User: The target is a DUF551 domain-containing protein from Microvirga.

Target sequence: MTTGRWLDVSAAPRDGSPVLLWIQDDDSPPDFPVTVGFWETDEIFGVSFWRVFSAHGSSTDFDQHVRGWMPLPQVPDA

Starting nanobody, numbered sequentially: DVQLQESGGGLVQAGGSLRLSCAASGSVSRFLVMGWWRQAPGKEREFVARISREGITVLADSVKGRFTISIDSAENTLALQMNRLKPEDTAVYYCFAYRDQPYWGQGTQVTVSS

Here is the predicted structure of the unmutated complex.
């Protein structure tokens, strides 16, 4: 069975829209290697980064470890 | 928890130099950005400088050309080199580090006399 293709992170939306992210950190493996995440900006401190959902809430520890992205599937029509 | 401790503050004459240091209780490589804010008496805290983990620096216009920010990964410290100090630089200087939220040090007093 062929799954979807991971897109290059450079093309990922940076407008805060949620997407699927593929995360890989061999030194500190994520709880969920594929999870929902979004680009977050804190303009007060001048940072922008990926925030991802994990088993215990959200995490920013994997910002440098995002390897690819995919759009979230749309909810089915009712 | 993230703990930050500033050092290097003090009294200096106008035109002089000081070097502030900020030690972190964990690898500085874990932070998205580190930097400095300052607060003069009766004023709101203001941004001074930041450095990203990729080494990109941003300085406030009021300190450009006079202040330099750097990270020493071997010593696990953030530094602020302050040259050609002016009386308006007098403030408490706070180190900050951003991981999932900002974390702050206790502050170090810098006083620049004329």
């Amino acid at each position: 069975m062929t799954t979807g293709r991971w897109l290059d992170v450079s093309a990922a939306p940076r407008d805060g829209s949620p997407v699927l992210l593929w995360i890989q950190d061999d030194d500190s493996p994520p709880d969920f290697p594929v999870t929902v995440g979004f680009w977050e900006t804190d303009e007060i401190f001048g940072v922008s980064f990926w925030r991802v959902f994990s088993a215990h809430g959200s995490s920013t520890d994997f910002d440098q470890h995002v390897r690819g992205w995919m759009p979230l599937p749309q909810v089915p029509d009712a | 928890d993230v703990q930050l401790q500033e050092s290097g503050g003090g009294l200096v004459q106008a035109g002089g130099s000081l070097r502030l240091s900020c030690a972190a209780s964990g690898s500085v490589s874990r932070f998205l950005v580190m930097g400095w804010w300052r607060q003069a008496p009766g004023k709101e805290r203001e941004f001074v400088a930041r450095i990203s983990r990729e080494g990109i620096t941003v300085l406030a216009d009021s300190v450009k050309g006079r202040f330099t920010i750097s990270i020493d990964s071997a010593e696990n410290t953030l530094a602020l080199q302050m040259n050609r100090l002016k009386p308006e630089d007098t403030a408490v200087y706070y180190c900050f580090a951003y991981r999932d939220q900002p974390y702050w040090g206790q502050g170090t007093q810098v006083t620049v006399s004329s």

All structures and binding effects here are computed predictions, not experimental measurements.

Should the binder substitutions R99H/D100Q go into affinity maturation?

Model: No; they are predicted to undermine binding severely. In the starting CDR3, R99 and D100 make backbone hydrogen bonds to target T60 and R51, respectively. The variant has no reliable pose. Backbone bonds could in principle survive new side chains, so the pair may disturb the loop's shape.

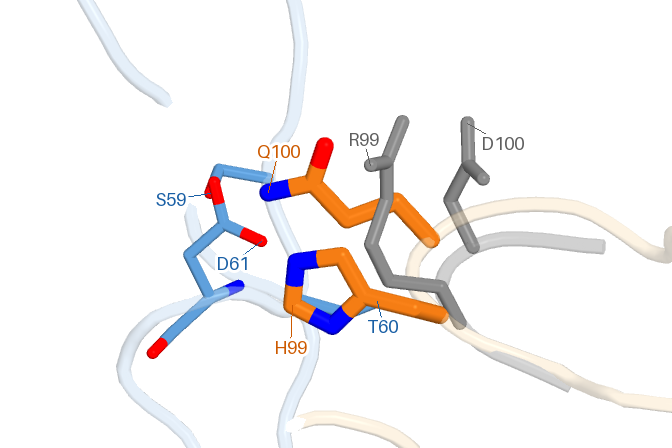
R99H/D100Q is overlaid on the earlier pose, with old side chains gray, new ones orange, and target S59, T60 and D61 blue. The close-ups each come from a single predicted structure, whose polar contacts are dashed; the text follows the consensus of the predictions, so the two can differ.

User: Is R30K/S52N likely to make the binder stickier?

Model: Yes, it is predicted to be stickier, and becomes the working design. In CDR1, R30's salt bridge to target D61 gives way to K30 packing there, while binder R99 gains a bridge to D61. Binder E54 loses its hydrogen bond to target Q64, and CDR2 position 52 has no lasting contact either way. The new charge pairing may help, but neither substitution is tested alone.

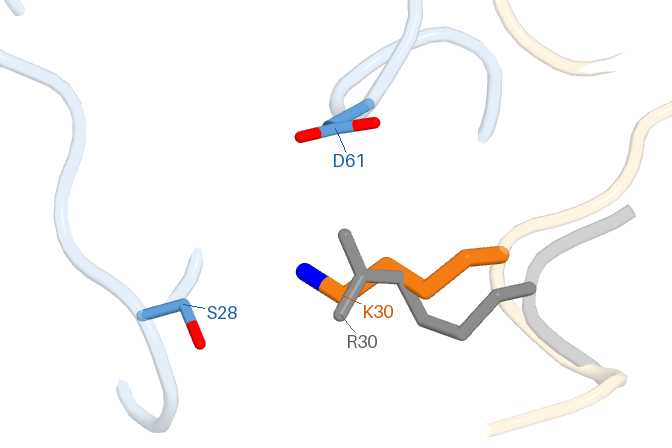
R30K is shown with target S28 and D61.

User: What would you expect from R53G/P102Y?

Model: Expect much weaker binding. In CDR2, R53 forms a salt bridge with target D63 and a hydrogen bond with Q64, while CDR3's P102 rests against target F45. The variant cannot be placed confidently. Glycine removes the bonding side chain and tyrosine may crowd F45, so either could be responsible.

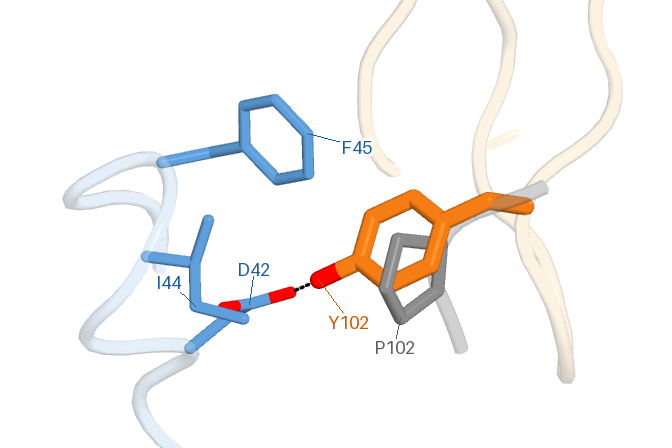
P102Y is shown with target D42, I44 and F45.

User: Is the V33A/R53N variant a stronger binder than the working design?

Model: Yes, it is modelled as stronger, and both substitutions carry forward. Binder N53 replaces the salt bridge to target D63 with a hydrogen bond and still lies against Q64. In CDR1, A33 only grazes target V47, where valine packed, and L32 loses its V47 contact. Smaller side chains may let the loops settle better, though the contacts alone do not explain the gain.

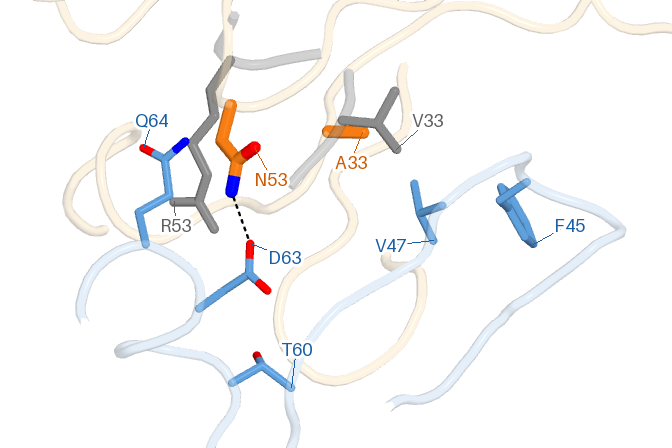
V33A/R53N is shown with target F45, V47, T60, D63 and Q64.

User: Would I56K/T57I be a step backward?

Model: No, the prediction is more like standing still, so the working design stays. Neither CDR2 position engages the target steadily before or after, which probably explains why changes in charge and polarity are tolerated.

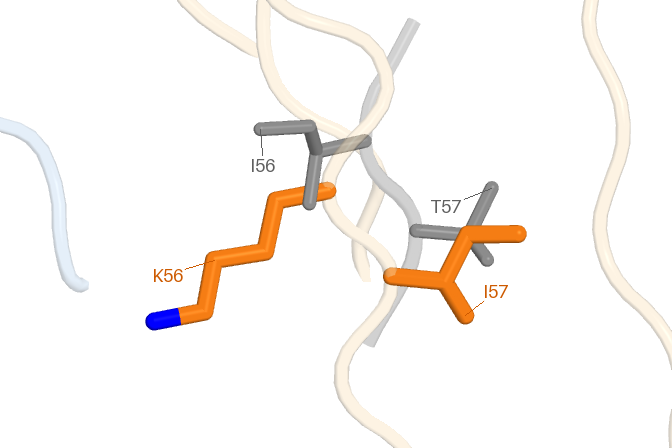
I56K/T57I is shown with no target residue near enough to draw.

User: Should K30R/A33V/N53R/Y98F go into affinity maturation?

Model: No; computed binding falls sharply. In CDR3, F98 keeps tyrosine's packing against target D42, F45, V47 and F49 but lacks the hydroxyl that bonds to D42. The reversions restore packing on target V47, swap K30's salt bridge with target D25 for one with D61, and remove N53's bond to target D63. The hydroxyl may matter, but its effect is not isolated.

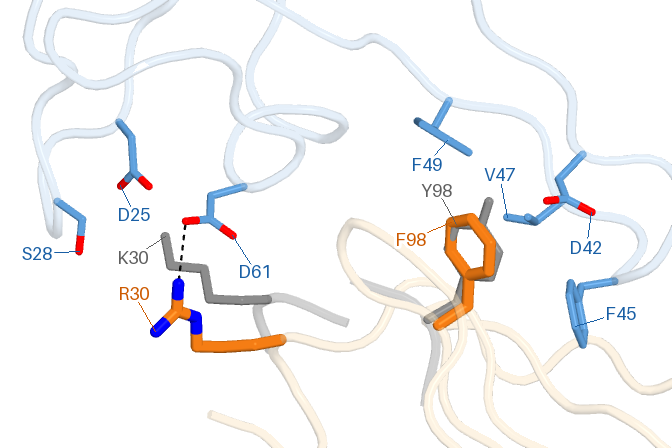
Y98F and K30R are shown with target D25, D42, F45, V47, F49 and D61.

User: Is L32F/R50I/R99G/D100Y likely to make the binder stickier?

Model: No, it is predicted to be far less sticky. Binder L32 ordinarily nestles against target F49, T60 and D63, CDR2's R50 meets target G46, and R99 and D100 hold target T60, D61 and R51. No dependable pose emerges. Added aromatic bulk and removal of the salt bridge to D61 are both plausible causes.

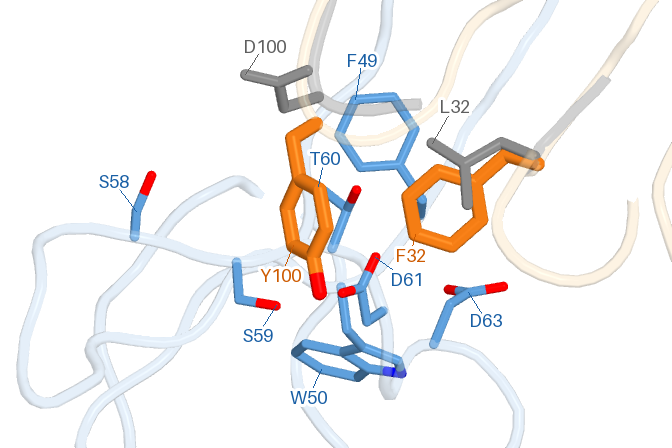
L32F and D100Y are overlaid on the earlier pose near target F49, T60, D61 and D63.

User: What would you expect from F96V/P102W?

Model: Expect a large drop in binding. The CDR3 residues F96 and P102 both press against target F45, and the variant's placement is uncertain. Valine offers that ring less surface, while tryptophan needs much more room than proline, suggesting that shape matters here as well as hydrophobicity.

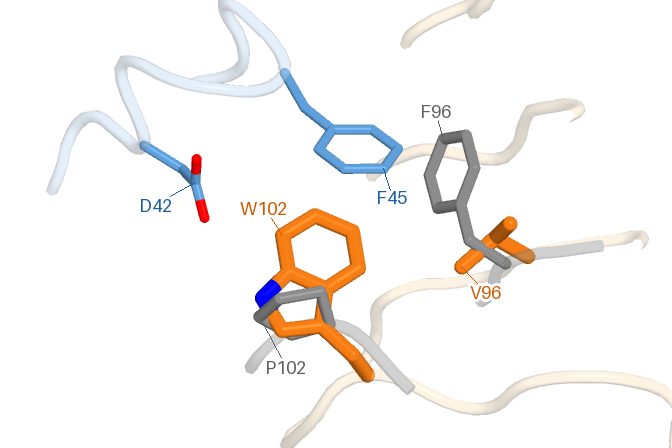
F96V/P102W is shown with target D42 and F45.

User: Is L32G/R50Y/F96Y/D100E a stronger binder than the working design?

Model: No, it is predicted to be much weaker. The substitutions strip away L32's side chain beside target F49 and alter the residues meeting target G46, F45 and R51. Lost packing or a hydroxyl forced against F45 could hurt, but without a trustworthy pose the cause remains open.

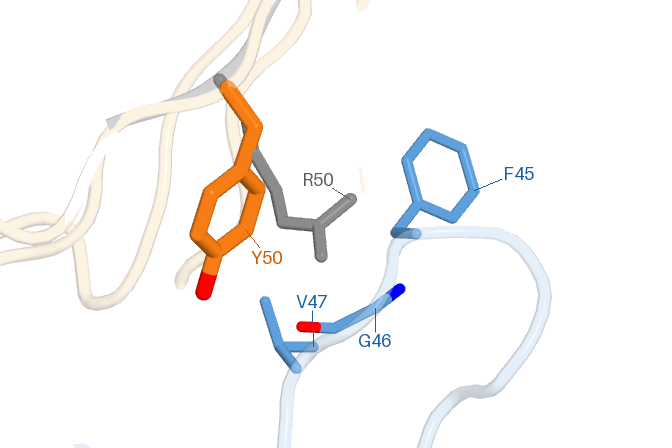
R50Y is overlaid on the earlier pose near target F45, G46 and V47.

User: Would E54L/P102E be a step backward?

Model: Yes, modelled binding worsens. Binder E102 retains proline's contact with target F45 but brings a negative charge close to target D42. Repulsion is the likely cost, even though framework W37 gains packing on F45. Binder position 54 only brushes target Q64 with either side chain.

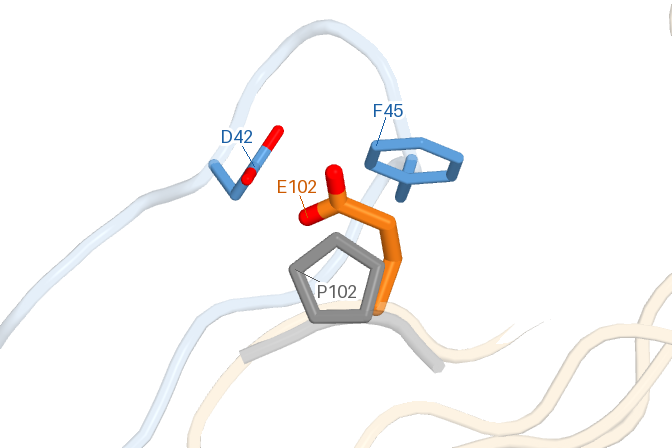
P102E is shown with target D42 and F45.

User: Should L32K/R99G go into affinity maturation?

Model: No; it is expected to undermine binding badly. Lysine puts a charge where L32 meets the ring of target F49. Glycine cannot keep R99's salt bridge to target D61 and may loosen CDR3. Both explanations are inferences, since the variant finds no convincing pose.

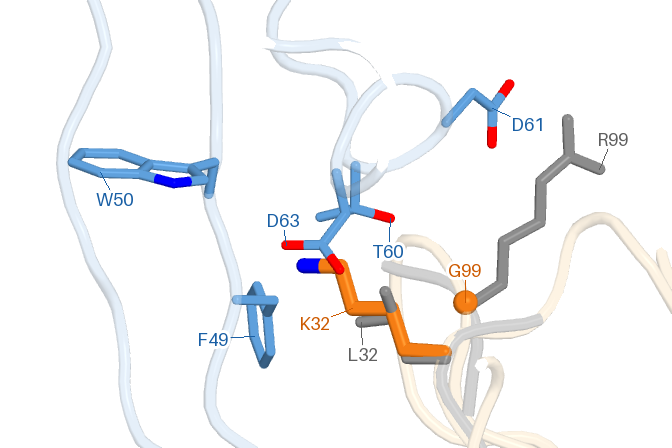
L32K/R99G is overlaid on the earlier pose near target F49, W50, T60, D61 and D63.

User: Is L32N/Y98I likely to make the binder stickier?

Model: No, far less sticky, by prediction. Both original residues contact target F49, and Y98 also reaches target D42, F45 and V47. The new contacts are unresolved, but asparagine is a poorer hydrophobic partner than leucine, and isoleucine has neither tyrosine's broad ring nor its hydroxyl.

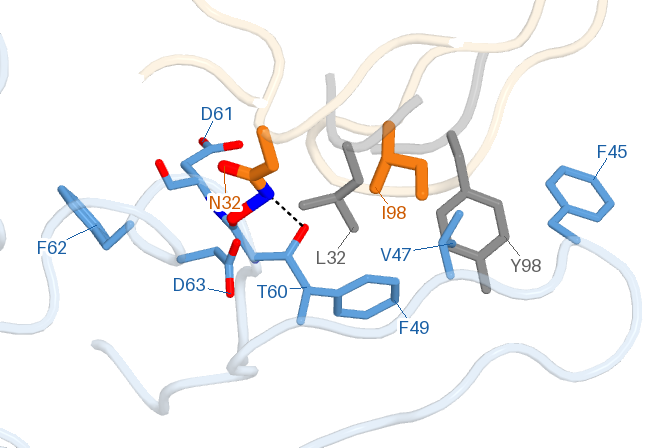
L32N/Y98I is shown with target F45, V47, F49, T60 and D63.

User: What would you expect from R50G/N53D/F96I/Y98L?

Model: Expect far weaker binding. No reliable complex is modelled, so only the old contacts offer clues. Glycine removes the side chain beside target G46, aspartate may repel N53's partner, target D63, and two aromatic rings disappear from around target F45.

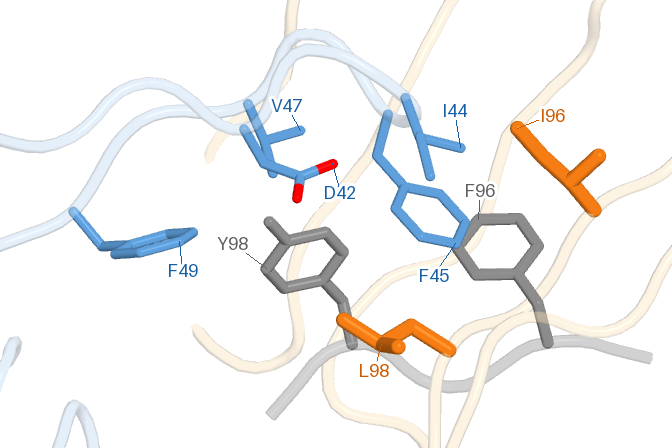
F96I and Y98L are shown with target D42, I44, F45, V47 and F49.

User: Is R50Y/R99G a stronger binder than the working design?

Model: No, computed binding is much weaker, with no settled pose. A rigid tyrosine may fit poorly where R50 lies against target G46, and glycine again forfeits the bridge to target D61. Each substitution has appeared in another poorly performing variant, but never alone.

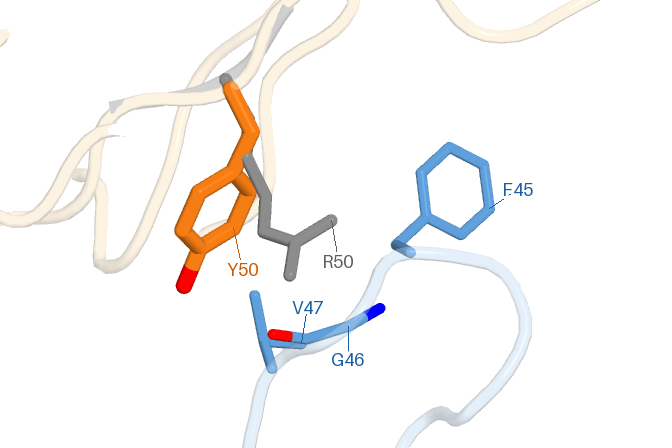
R50Y is laid onto the earlier pose beside target F45, G46 and V47.

User: Would Y98G/D100L be a step backward?

Model: Yes, predicted binding worsens greatly. Glycine deletes the ring spanning target F45, V47 and F49, along with the bond to target D42. Leucine removes a negative charge near target R51, D100's backbone bonding partner. The variant's pose is uncertain, perhaps because CDR3 loses both packing and shape.

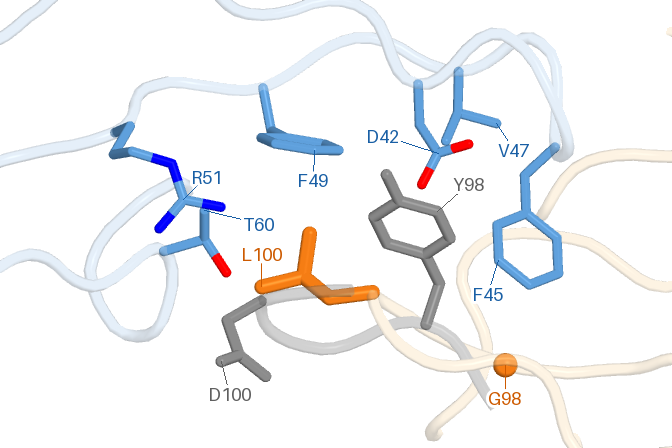
Y98G/D100L is shown with target D42, F45, V47, F49, R51 and T60.

User: Should A33S/D100E go into affinity maturation?

Model: No; it is predicted to weaken binding substantially. Binder E100 keeps the backbone bond to target R51, and S33 skims target F45 as well as the V47 that alanine grazed. Elsewhere, binder K30 loses target D25 and D61, and N53 loses its bond to target D63. These conservative changes may shift how the whole binder sits.

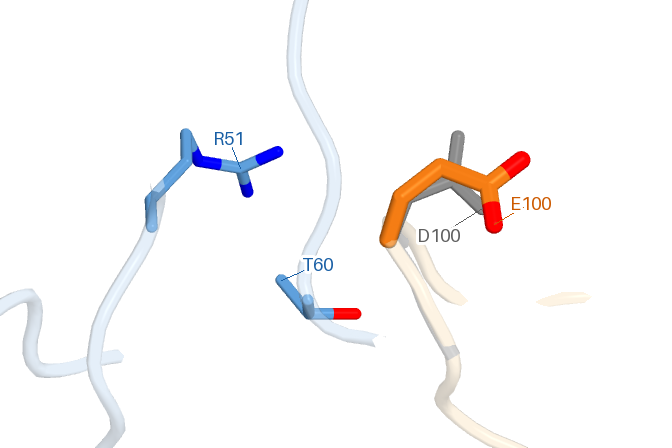
D100E is shown with target R51 and T60.

User: Is F96I/Y98R likely to make the binder stickier?

Model: No, it is modelled as much less sticky. Binder R98 gains salt bridges to target E40 and D42, but gives up tyrosine's packing on V47 and F49 and approaches the target's positive R51. I96 still meets target F45. Binder A33 and R50 pick up F45 contacts, while links to target D25, G46 and D63 disappear. The new salt bridges apparently cannot repay those losses.

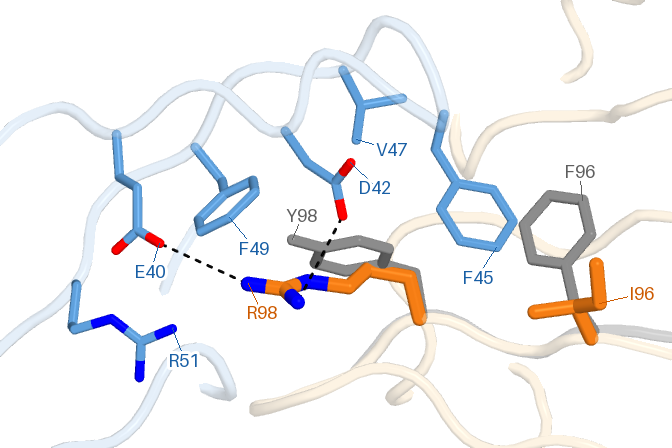
F96I/Y98R is shown with target E40, D42, F45, V47, F49 and R51.

User: What would you expect from V28I/E54D/T57I/Q101R?

Model: Expect stronger binding, probably; this becomes the working design. None of the new residues, spread across all three CDRs, contacts the target steadily, and of the old ones only E54 brushed target Q64. Framework W37 gains packing on target F45, which suggests an indirect adjustment, but the contacts do not reveal which substitution helps.

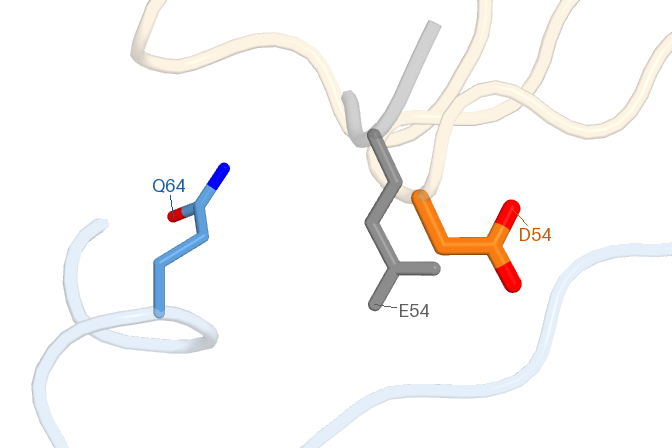
E54D is shown with target Q64.

User: Which design is best overall?

Model: The one carrying V28I/R30K/V33A/S52N/R53N/E54D/T57I/Q101R. It is predicted to bind far better than the start, with moderate confidence in the modelled interface.

Final sequence: DVQLQESGGGLVQAGGSLRLSCAASGSISKFLAMGWWRQAPGKEREFVARINNDGIIVLADSVKGRFTISIDSAENTLALQMNRLKPEDTAVYYCFAYRDRPYWGQGTQVTVSS

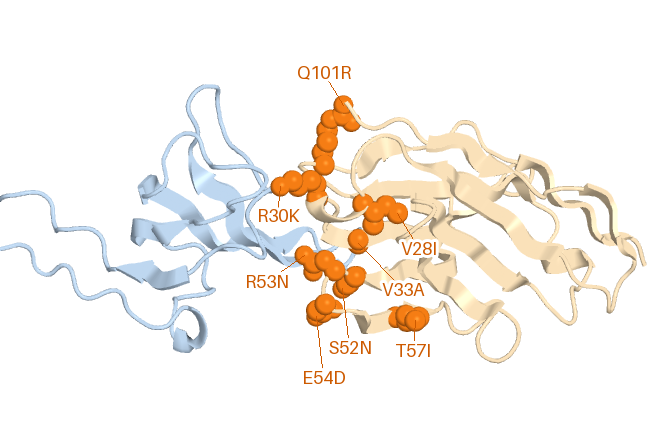
The final complex shows the target pale blue, the binder pale orange, and side chains differing from the start as orange spheres.

User: What does this target want from a binder?

Model: The predictions favor a fitted hydrophobic surface around target F45, built from binder W37, F96, Y98, P102 and W104, with L32 against target F49. Tyrosine suits position 98 by combining broad packing with a hydrogen bond to target D42.

Around that core, they favor positive K30 and R99 opposite target D25 and D61, a neutral hydrogen-bonding N53 at target D63, R50 against target G46, and D100 retained by target R51. They disfavor negative charge at binder position 102 and combinations that shrink, enlarge or add polarity to the core, or put glycine in CDR3. Positions without steady contacts appear more forgiving. Because every variant combines substitutions, these preferences for individual residues remain inferences.